# Designing a minibinder for a TonB C-terminal domain, one substitution at a time

The target is a TonB C-terminal domain-containing protein from Hyphomicrobiales.

Target sequence: MPTEGGDELLSYKEIVFGLLERAKQYPQSARERGAHGSAVVSFTLNDAGDLTNVSLLQSSGETDLDIESLALVSRAAPFPRPPLGAQRSFAAEITFGLERND

Starting binder: MSEKELEELVKKSLKIVKISLKKIEKNELKPQEMVILMETLKSLGKVEGYREYAKEAMKILREYFYKNYLPPGYPNYPDRVIPQ

A model of the two together, with the target as the first chain:
């Protein structure tokens, strides 16, 4: 099956990122302070879908948002087992906004 | 792959798809089950006569994923996670 072009095939990467989105929580401390921003988190999965490495590639500029960005990846683990040949290392941009983001 | 092996693959695949589609109807398909269904449909779609069936089931799975895992108004997945 092609994974490109006009057919909209679901991918393992999309499932992983959807799980991150579902696990995200805006820290109350950041919300009360009006803090917002985006962090980039790098992480790696083993063959079982377990998290084996997590690191902050780019700070959001706010310590509690950076902490949450790392924590949400851990909270979403374990991920579904990666299929053979699926991407195992990811960089995810985690955005925290005070208003609806479009 | 022998003819017998192909027949067993198709039989197992259809069983997985049918069970998974019922779980989708009930809004109960779990993340590991989504990955299993996704991979099953990729394999089934390579079998003569099953390409369109697999394509339609994949569309159903994709719609289920978008409904349950992405926020309303989410732009074109999949390049980023967009938190709220």
């Amino acid at each position: 099956m092609p994974t490109e072009g006009g057919d909209e095939l679901l991918s393992y990467k999309e499932i992983v990122f959807g799980l991150l989105e579902r696990a995200k929580q805006y820290p109350q401390s950041a919300r009360e302070r009006g803090a917002h921003g985006s962090a980039v988190v790098s992480f790696t999965l083993n063959d079982a879908g377990d998290l084996t490495n997590v690191s902050l590639l780019q700070s959001s500029g706010e310590t509690d948002l950076d902490i949450e960005s790392l924590a949400l990846v851990s909270r979403a683990a374990p991920f579904p087992r990666p299929p053979l040949g699926a991407q195992r290392s990811f960089a995810a941009e985690i955005t925290f906004g005070l208003e609806r983001n479009d | 792959m022998s003819e017998k092996e192909l027949e067993e693959l198709v039989k197992k695949s259809l069983k997985i798809v049918k069970i998974s589609l019922k779980k989708i109807e009930k809004n109960e398909l779990k993340p590991q089950e989504m990955v299993i269904l996704m991979e099953t449909l990729k394999s089934l779609g390579k079998v003569e006569g099953y390409r369109e069936y697999a394509k339609e089931a994949m569309k159903i799975l994709r719609e289920y994923f978008y409904k349950n895992y992405l926020p309303p108004g989410y732009p074109n997945y999949p390049d980023r996670v967009i938190p709220q």

Every structure and every outcome here is computed, not measured, so whether any of these designs really binds remains unknown.

## Helix 2 and the loop after helix 3

What happens if the binder's helix 2 swaps one positive charge for another, p.Lys42Arg, while the loop after helix 3 turns polar, p.Leu70Gln? The pair ranks far worse than the starting design, which stays the best design so far. In that design both residues sit at the edge of the interface, Lys42 just reaching the target's Leu10 and Leu70 its Gly18. The model gives no trustworthy pose for the variant, so its contacts can't explain the drop.

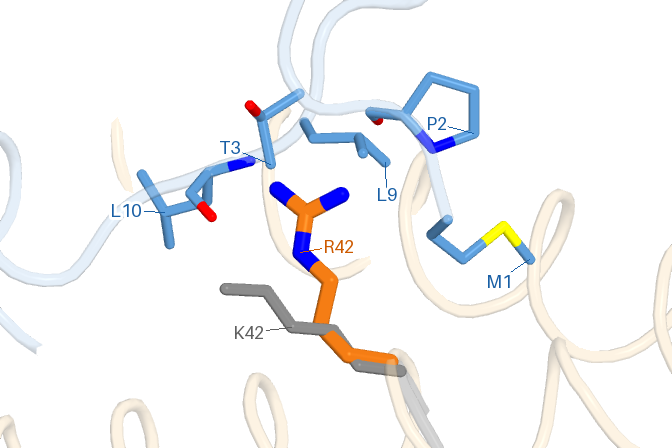
Close-up of p.Lys42Arg laid onto the earlier design's pose, with the old side chain in gray, the new one in orange and the target's Met1, Pro2, Thr3, Leu9 and Leu10 in blue. In every panel, a dashed line is a polar contact in that particular model; only those that persist from model to model count as bonds in the text.

Can an aromatic ring replace a polar side chain on helix 2? This round pairs p.Gln32Tyr with p.Arg80Lys in the C-terminal tail. Computed binding goes far down, and the best design so far is unchanged. Gln32 rests against the target's Pro80, and its side chain hydrogen-bonds to the backbone of Arg81; the binder's Arg80 has no lasting contact. Again the variant's pose is too uncertain to read. Tyrosine is bulkier than glutamine and may not fit the same space, but the two changes can't be separated.

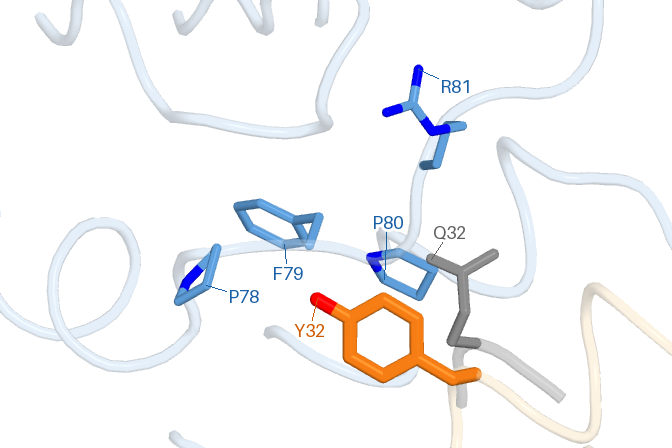
Close-up of p.Gln32Tyr with the target's Pro78, Phe79, Pro80 and Arg81.

## The end of helix 3

How much rests on the tyrosine near the end of helix 3? Here p.Tyr69Ala joins p.Pro31Lys, at the start of helix 2, and p.Arg51Lys, on a part of helix 3 that never touches the target. The trio is far less likely to bind, by the model, and isn't kept. Lys31 looks productive: it holds Leu19, adds Pro80 and hydrogen-bonds to the backbone of Ala76 and Pro78. Ala69, however, keeps only faint contact with Gly18, Glu21 and Arg22, where Tyr69 had lain against Gly18, Leu19 and Arg22 and hydrogen-bonded to Arg22. The binder also shifts, and Met34 loses Ile15. The lost ring is a likely contributor, though not an isolated one.

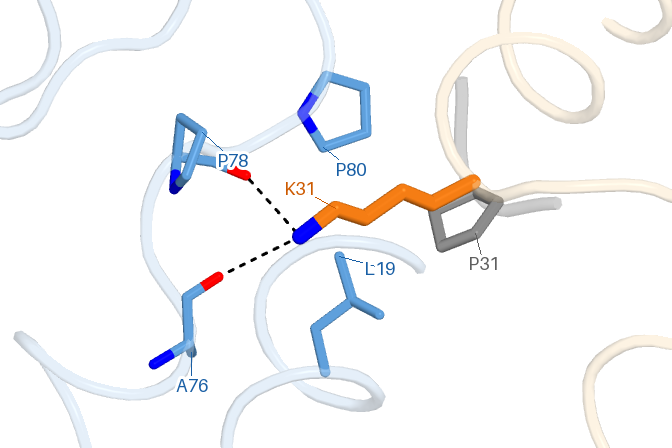
Close-up of p.Pro31Lys with the target's Leu19, Ala76, Pro78 and Pro80.

Would a different aromatic ring do at that position? The test is p.Tyr69Trp, together with p.Ala54Val at a helix 3 site away from the target. The variant ranks worse, so Tyr69 stays. Trp69 still covers Leu19 and Arg22, but it loses Gly18 and the hydrogen bond to Arg22. A new hydrogen bond from the binder's Tyr66 to Glu14 doesn't make up for this in the ranking. One inference is that tryptophan supplies the ring but not tyrosine's hydroxyl.

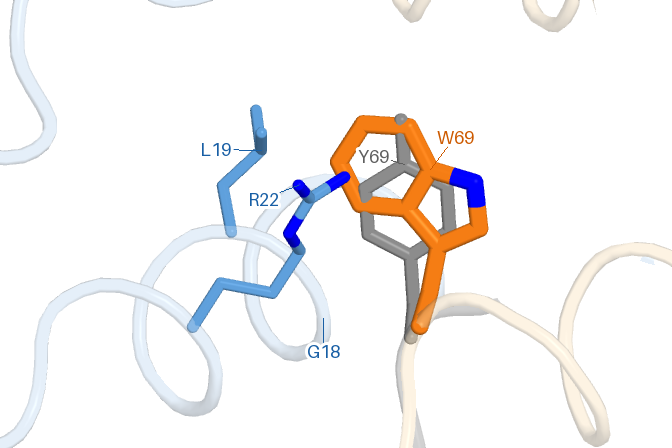
Close-up of p.Tyr69Trp with the target's Gly18, Leu19 and Arg22.

## The helix surfaces and the C-terminal tail

Do the positive charges around the edge matter? Three go at once: p.Lys42Met on helix 2, p.Arg51Met on helix 3 and p.Arg80Asn in the tail. Computed binding goes down, and none is carried forward. Met42 grazes Leu9 where Lys42 grazed Leu10, while positions 51 and 80 have no steady contact before or after. The pose moves, but the listed contacts don't explain the result.

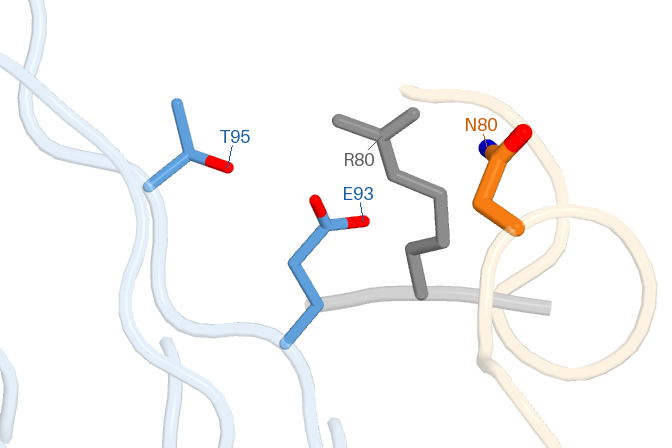
Close-up of p.Arg80Asn with the target's Glu93 and Thr95.

Can a flexible side chain in the middle of helix 2 become a rigid ring? This round combines p.Met38Phe with p.Val81Met in the tail. It ranks far worse, and the best design so far stands. Met38 covers Leu10, Ser11 and Tyr12; Phe38 keeps the first two and loses Tyr12. Met81, like Val81, finds no steady partner. As the pose shifts, Arg62 on helix 3 gives up its hydrogen bond to the backbone of Leu9 and its salt bridge with Glu14. Phenylalanine's stiffer shape may suit this site less well, but the pairing leaves that open.

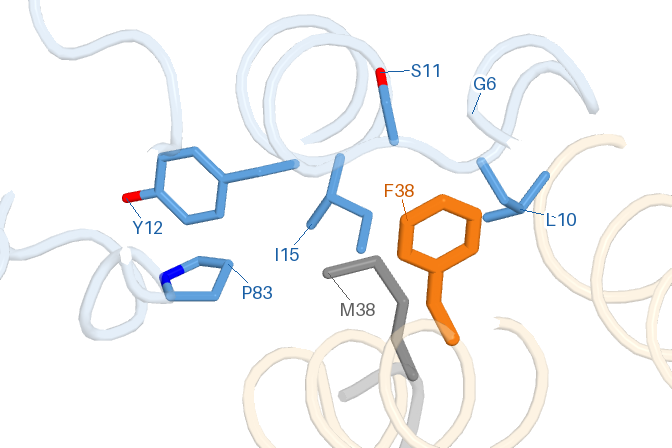
Close-up of p.Met38Phe with the target's Gly6, Leu10, Ser11, Tyr12, Ile15 and Pro83.

What about leucine at tail position 81, with p.Val81Leu beside p.Asn68Glu on helix 3? The two rank about level with the best design so far, which is retained. Glu68 skims Arg22 just as Asn68 did, and Leu81 makes no more steady contact than Val81. The shifted pose loses the Arg62–Glu14 salt bridge and the touch of the binder's Pro71 on Glu21, with no clear cost in the ranking.

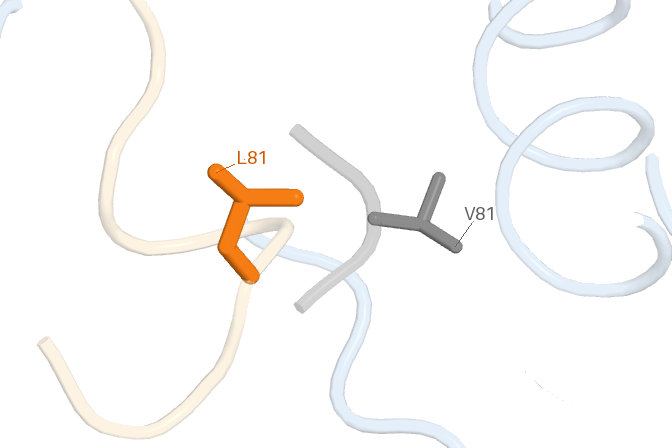
Close-up of p.Val81Leu, with the old binder laid onto the new pose and no target residue close enough to be drawn.

Does the same leucine fare differently in other company? Now p.Val81Leu comes with p.Glu39Tyr on helix 2 and p.Pro78Tyr in the tail. This set is far less likely to bind, by the model, and is dropped. Glu39 normally lies against the target's Pro83, while Pro78 and Val81 have no steady contacts. No reliable pose emerges. Since leucine was roughly neutral in the previous round, suspicion falls on the two bulky tyrosines, without saying which.

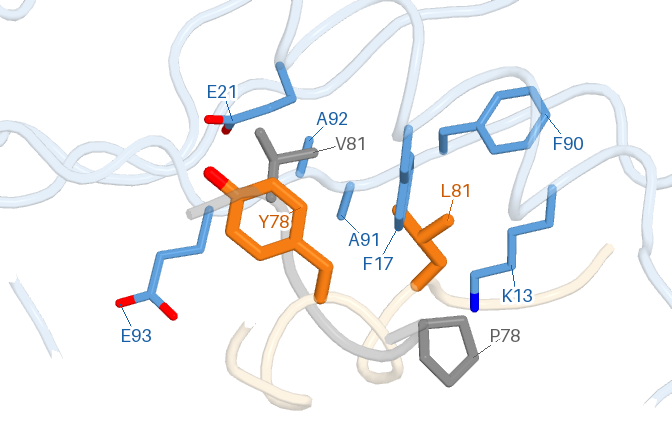
Close-up of p.Val81Leu and p.Pro78Tyr laid onto the earlier design's pose, with the target's Lys13, Phe17, Glu21, Phe90, Ala91, Ala92 and Glu93.

## The tail beside the target's strand

And isoleucine at position 81? This time p.Val81Ile is paired with p.Lys55Asn on helix 3. The variant ranks better, and both substitutions are carried forward. Asn55 loses a slight touch on Asp7. Ile81, by contrast, settles among Leu20, Glu21, Lys24 and Ile94, with a backbone hydrogen bond to Glu21. Its neighbors engage too: Asp79's side chain hydrogen-bonds to the backbone of Gly97, while Arg80 and Ile82 pair backbone to backbone with Thr95 and Glu93. Arg62 loses its links to Leu9 and Glu14. Isoleucine's larger greasy surface probably helps anchor the tail.

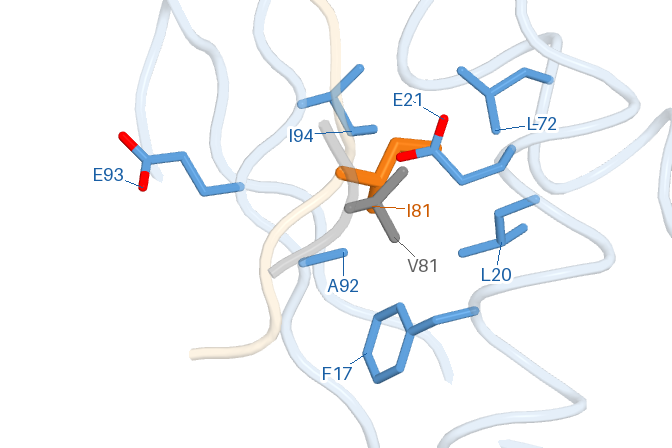
Close-up of p.Val81Ile with the target's Phe17, Leu20, Glu21, Leu72, Ala92, Glu93 and Ile94.

Could the newly docked tail be greasier still? The question is put by p.Asp79Leu and p.Tyr77Met. Computed binding goes down, so the best design so far keeps Asp79 and Tyr77. Leu79 leaves Phe96 and Gly97 for Phe17 and Glu21, and the hydrogen bond to Gly97 disappears. Arg62 regains both of its lost links, yet the ranking still falls. Position 77 touches nothing steadily in either form. The likely reason is that leucine can't replace aspartate's polar contact.

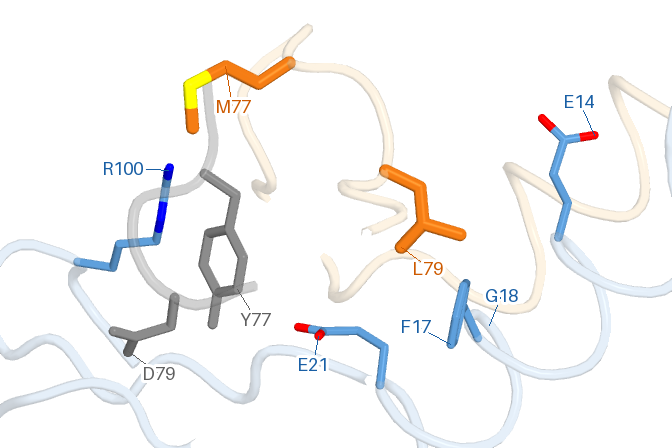
Close-up of p.Asp79Leu and p.Tyr77Met, with the old binder laid onto the new pose and the target's Glu14, Phe17, Gly18, Glu21 and Arg100.

What if position 77 becomes acidic instead? Here p.Tyr77Asp arrives with p.Val17Ile on helix 1 and p.Asn55Lys, which restores the original lysine. The trio ranks better and becomes the best design so far. None of the three residues has a steady target contact before or after. Asp79 now also lies against Thr95, though Arg80 loses its backbone pairing there. The contacts don't account for the gain, but they do show that Asn55 isn't needed to keep the tail docked.

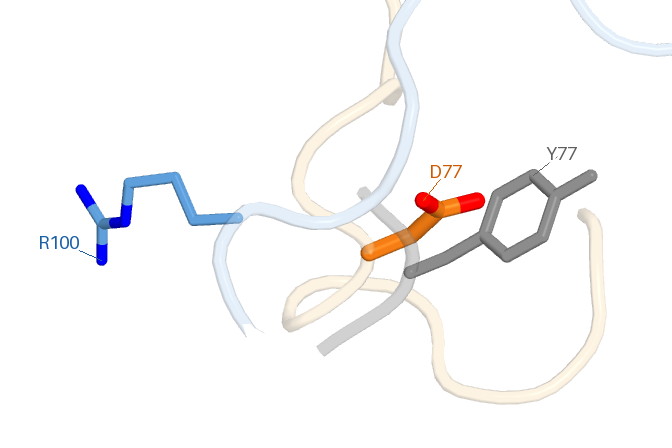
Close-up of p.Tyr77Asp with the target's Arg100.

## Charged residues facing the target

Is a negative charge at position 79 enough, whatever its length? This round tries p.Asp79Glu alongside a charge reversal on helix 3, p.Arg62Glu. It ranks far worse, and neither is kept. Asp79 had been held by its backbone hydrogen bond to Lys24, its side-chain hydrogen bond to Gly97's backbone, and contacts with Thr95 and Gly97. Glu79 has nothing steady. Arg62 had only skimmed Glu8; Glu62 lies against Thr63 in a different pose altogether. Placing a negative charge near the target's acidic Glu8 is a plausible problem, but the longer side chain at 79 may matter as well.

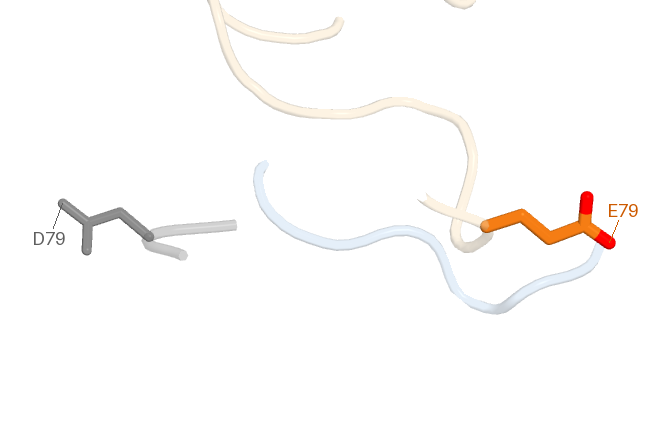
Close-up of p.Asp79Glu, with the old binder laid onto the new pose and no target residue close enough to be drawn.

Can a new salt bridge pay for lost contacts? Three changes are tested: p.Pro83Asp in the tail, p.Glu39Ile on helix 2 and p.Arg62Ser on helix 3. Together they are far less likely to bind, by the model, and the best design so far remains. Asp83 keeps the binder proline's contacts with Lys13 and Phe17 and adds a salt bridge to Lys13. Elsewhere, Ile39 and the binder's Val35 both lose the target's Pro83, and Ser62 loses Glu8. The new charge pair isn't enough to rescue the set.

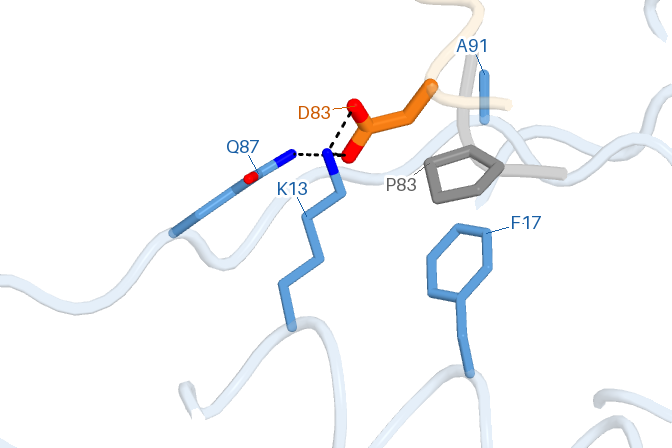
Close-up of p.Pro83Asp with the target's Lys13, Phe17, Gln87 and Ala91.

## The greasy core and its neighbors

How closely must the greasy side chains fit? Two are trimmed: p.Phe65Leu on helix 3 and p.Ile81Val in the tail. The variant ranks far worse and is set aside. Leu65 keeps Leu10, Glu14 and Ile15 but loses Gly18. Val81 keeps Phe17 and Leu20 but loses Glu21, Lys24, Ile94 and the backbone hydrogen bond. Asp79 loses its hydrogen bonds and its contact with Thr95. Both new side chains are smaller, which probably leaves the surface less well covered.

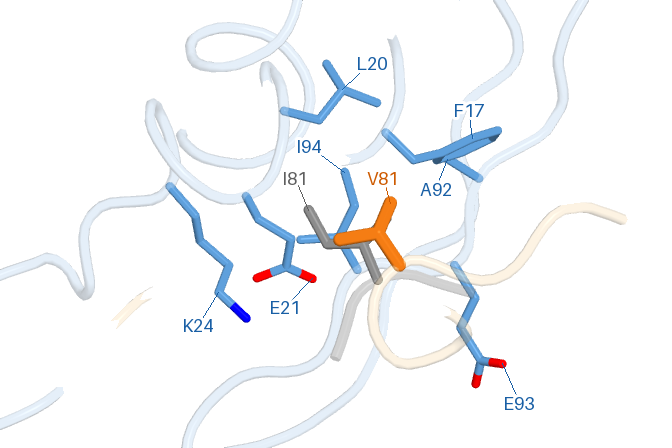
Close-up of p.Ile81Val with the target's Phe17, Leu20, Glu21, Lys24, Ala92, Glu93 and Ile94.

Do more contacts mean a better design? The substitutions are p.Met34Trp on helix 2, p.Arg62Leu on helix 3 and p.Pro83Gln in the tail. Computed binding goes far down, and all three are discarded. Yet Trp34 keeps Ile15 and adds Leu10, Leu62 spreads over Glu8, Leu9, Leu10 and Glu14, and Gln83 keeps Lys13 and Phe17 while hydrogen-bonding to Lys13. The losses are Leu61 on Leu10, Pro71 on Glu21 and Asp79 on Thr95. This tally doesn't explain so large a fall.

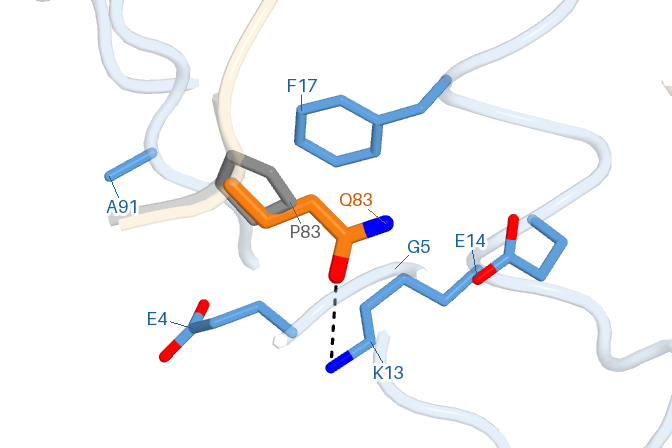
Close-up of p.Pro83Gln with the target's Glu4, Gly5, Lys13, Glu14, Phe17 and Ala91.

What if the core is altered in three places, with p.Val35Leu on helix 2 and p.Leu61Asn and p.Phe65Ala on helix 3? This variant ranks far worse, leaving the best design so far in place. Leu35 holds Tyr12, Ile15 and Pro80 but loses the target's Pro83. Asn61 only skims Leu10, and Ala65 retains Leu10 alone. Met34 and Met38 lose partners too, despite a new salt bridge between Asp79 and Lys24. Less greasy surface on helix 3 is the probable theme, though no single change is isolated.

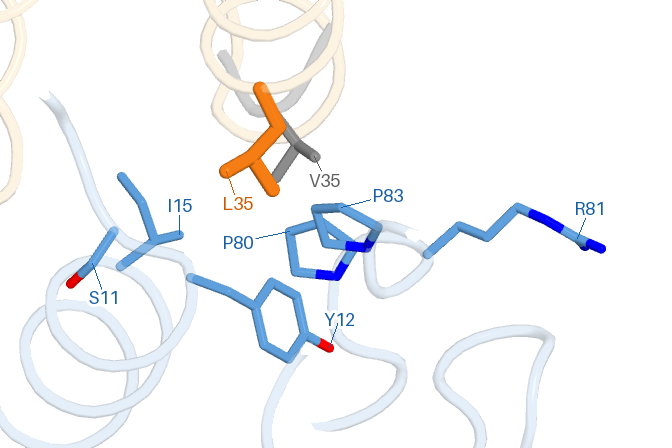
Close-up of p.Val35Leu with the target's Ser11, Tyr12, Ile15, Pro80, Arg81 and Pro83.

## Position 79 and helix 2 together

Can position 79 carry a positive charge? The pair is p.Asp79Lys and, on helix 2, p.Glu39Gln. It ranks far worse and isn't carried forward. Gln39 still rests on the target's Pro83, but Lys79 loses every steady contact Asp79 had, and Ile81 loses Leu20, Glu21 and its backbone hydrogen bond. A lysine close to the target's own Lys24 would be expected to repel it, which fits the tail coming loose.

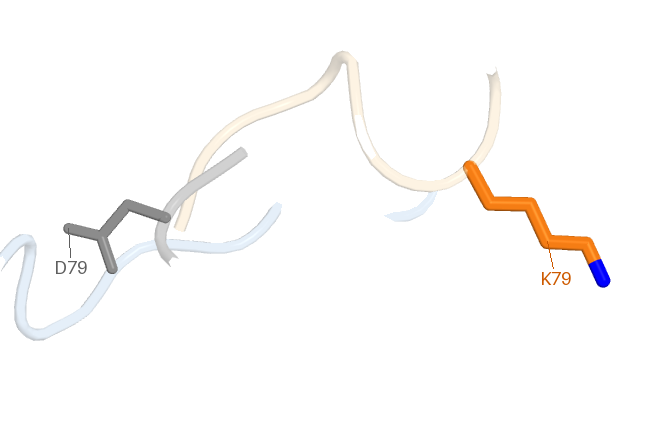
Close-up of p.Asp79Lys, with the old binder laid onto the new pose and no target residue close enough to be drawn.

The overall best is therefore the design carrying p.Val17Ile, p.Tyr77Asp and p.Val81Ile, and it ranks far better than the starting design.

Best design: MSEKELEELVKKSLKIIKISLKKIEKNELKPQEMVILMETLKSLGKVEGYREYAKEAMKILREYFYKNYLPPGYPNDPDRIIPQ

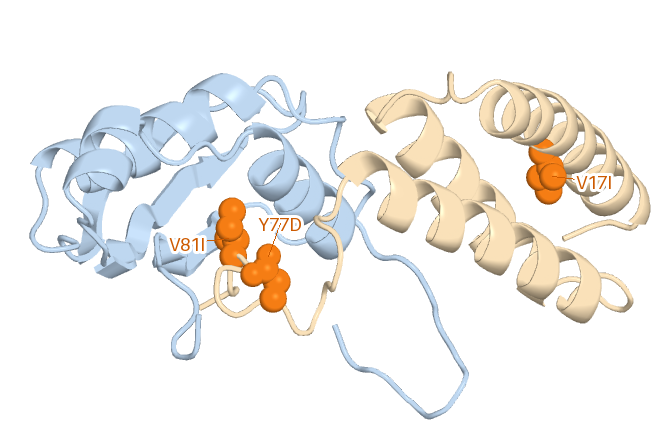
The whole final complex, with the target in pale blue, the binder in pale orange and the side chains that differ from the start as orange spheres.

## What this target wants from a binder

The predictions favor three cooperating surfaces. On helix 2, Met34, Val35 and Met38 cover the target's Leu10, Ile15 and Tyr12, flanked by Gln32 and Glu39 near Pro80 and Pro83. On helix 3, Leu61 and Phe65 supply greasy contact and Tyr69 adds a ring with a hydrogen bond to Arg22. In the tail, Asp79 and Ile81 hold the binder alongside the target's strand, with backbone pairing from Ile82 and Gln84.

The clearest preferences are at three positions:

Position 69 favors tyrosine; alanine and tryptophan both came with losses. Position 79 favors aspartate, since leucine, glutamate and lysine each lost its contacts and ranked lower. Position 81 favors isoleucine: leucine was about neutral in one pairing, and valine, methionine and leucine never matched isoleucine's set of contacts. All of these changes had companions, so they are strong hints, not proofs.

The predictions also advise against shrinking Phe65, making Leu61 polar or placing a negative charge at position 62, with the same caution about combined edits. Finally, a new salt bridge or a longer list of contacts is no guarantee of a better ranking: here, keeping the greasy core and the docked tail intact goes with the better predictions.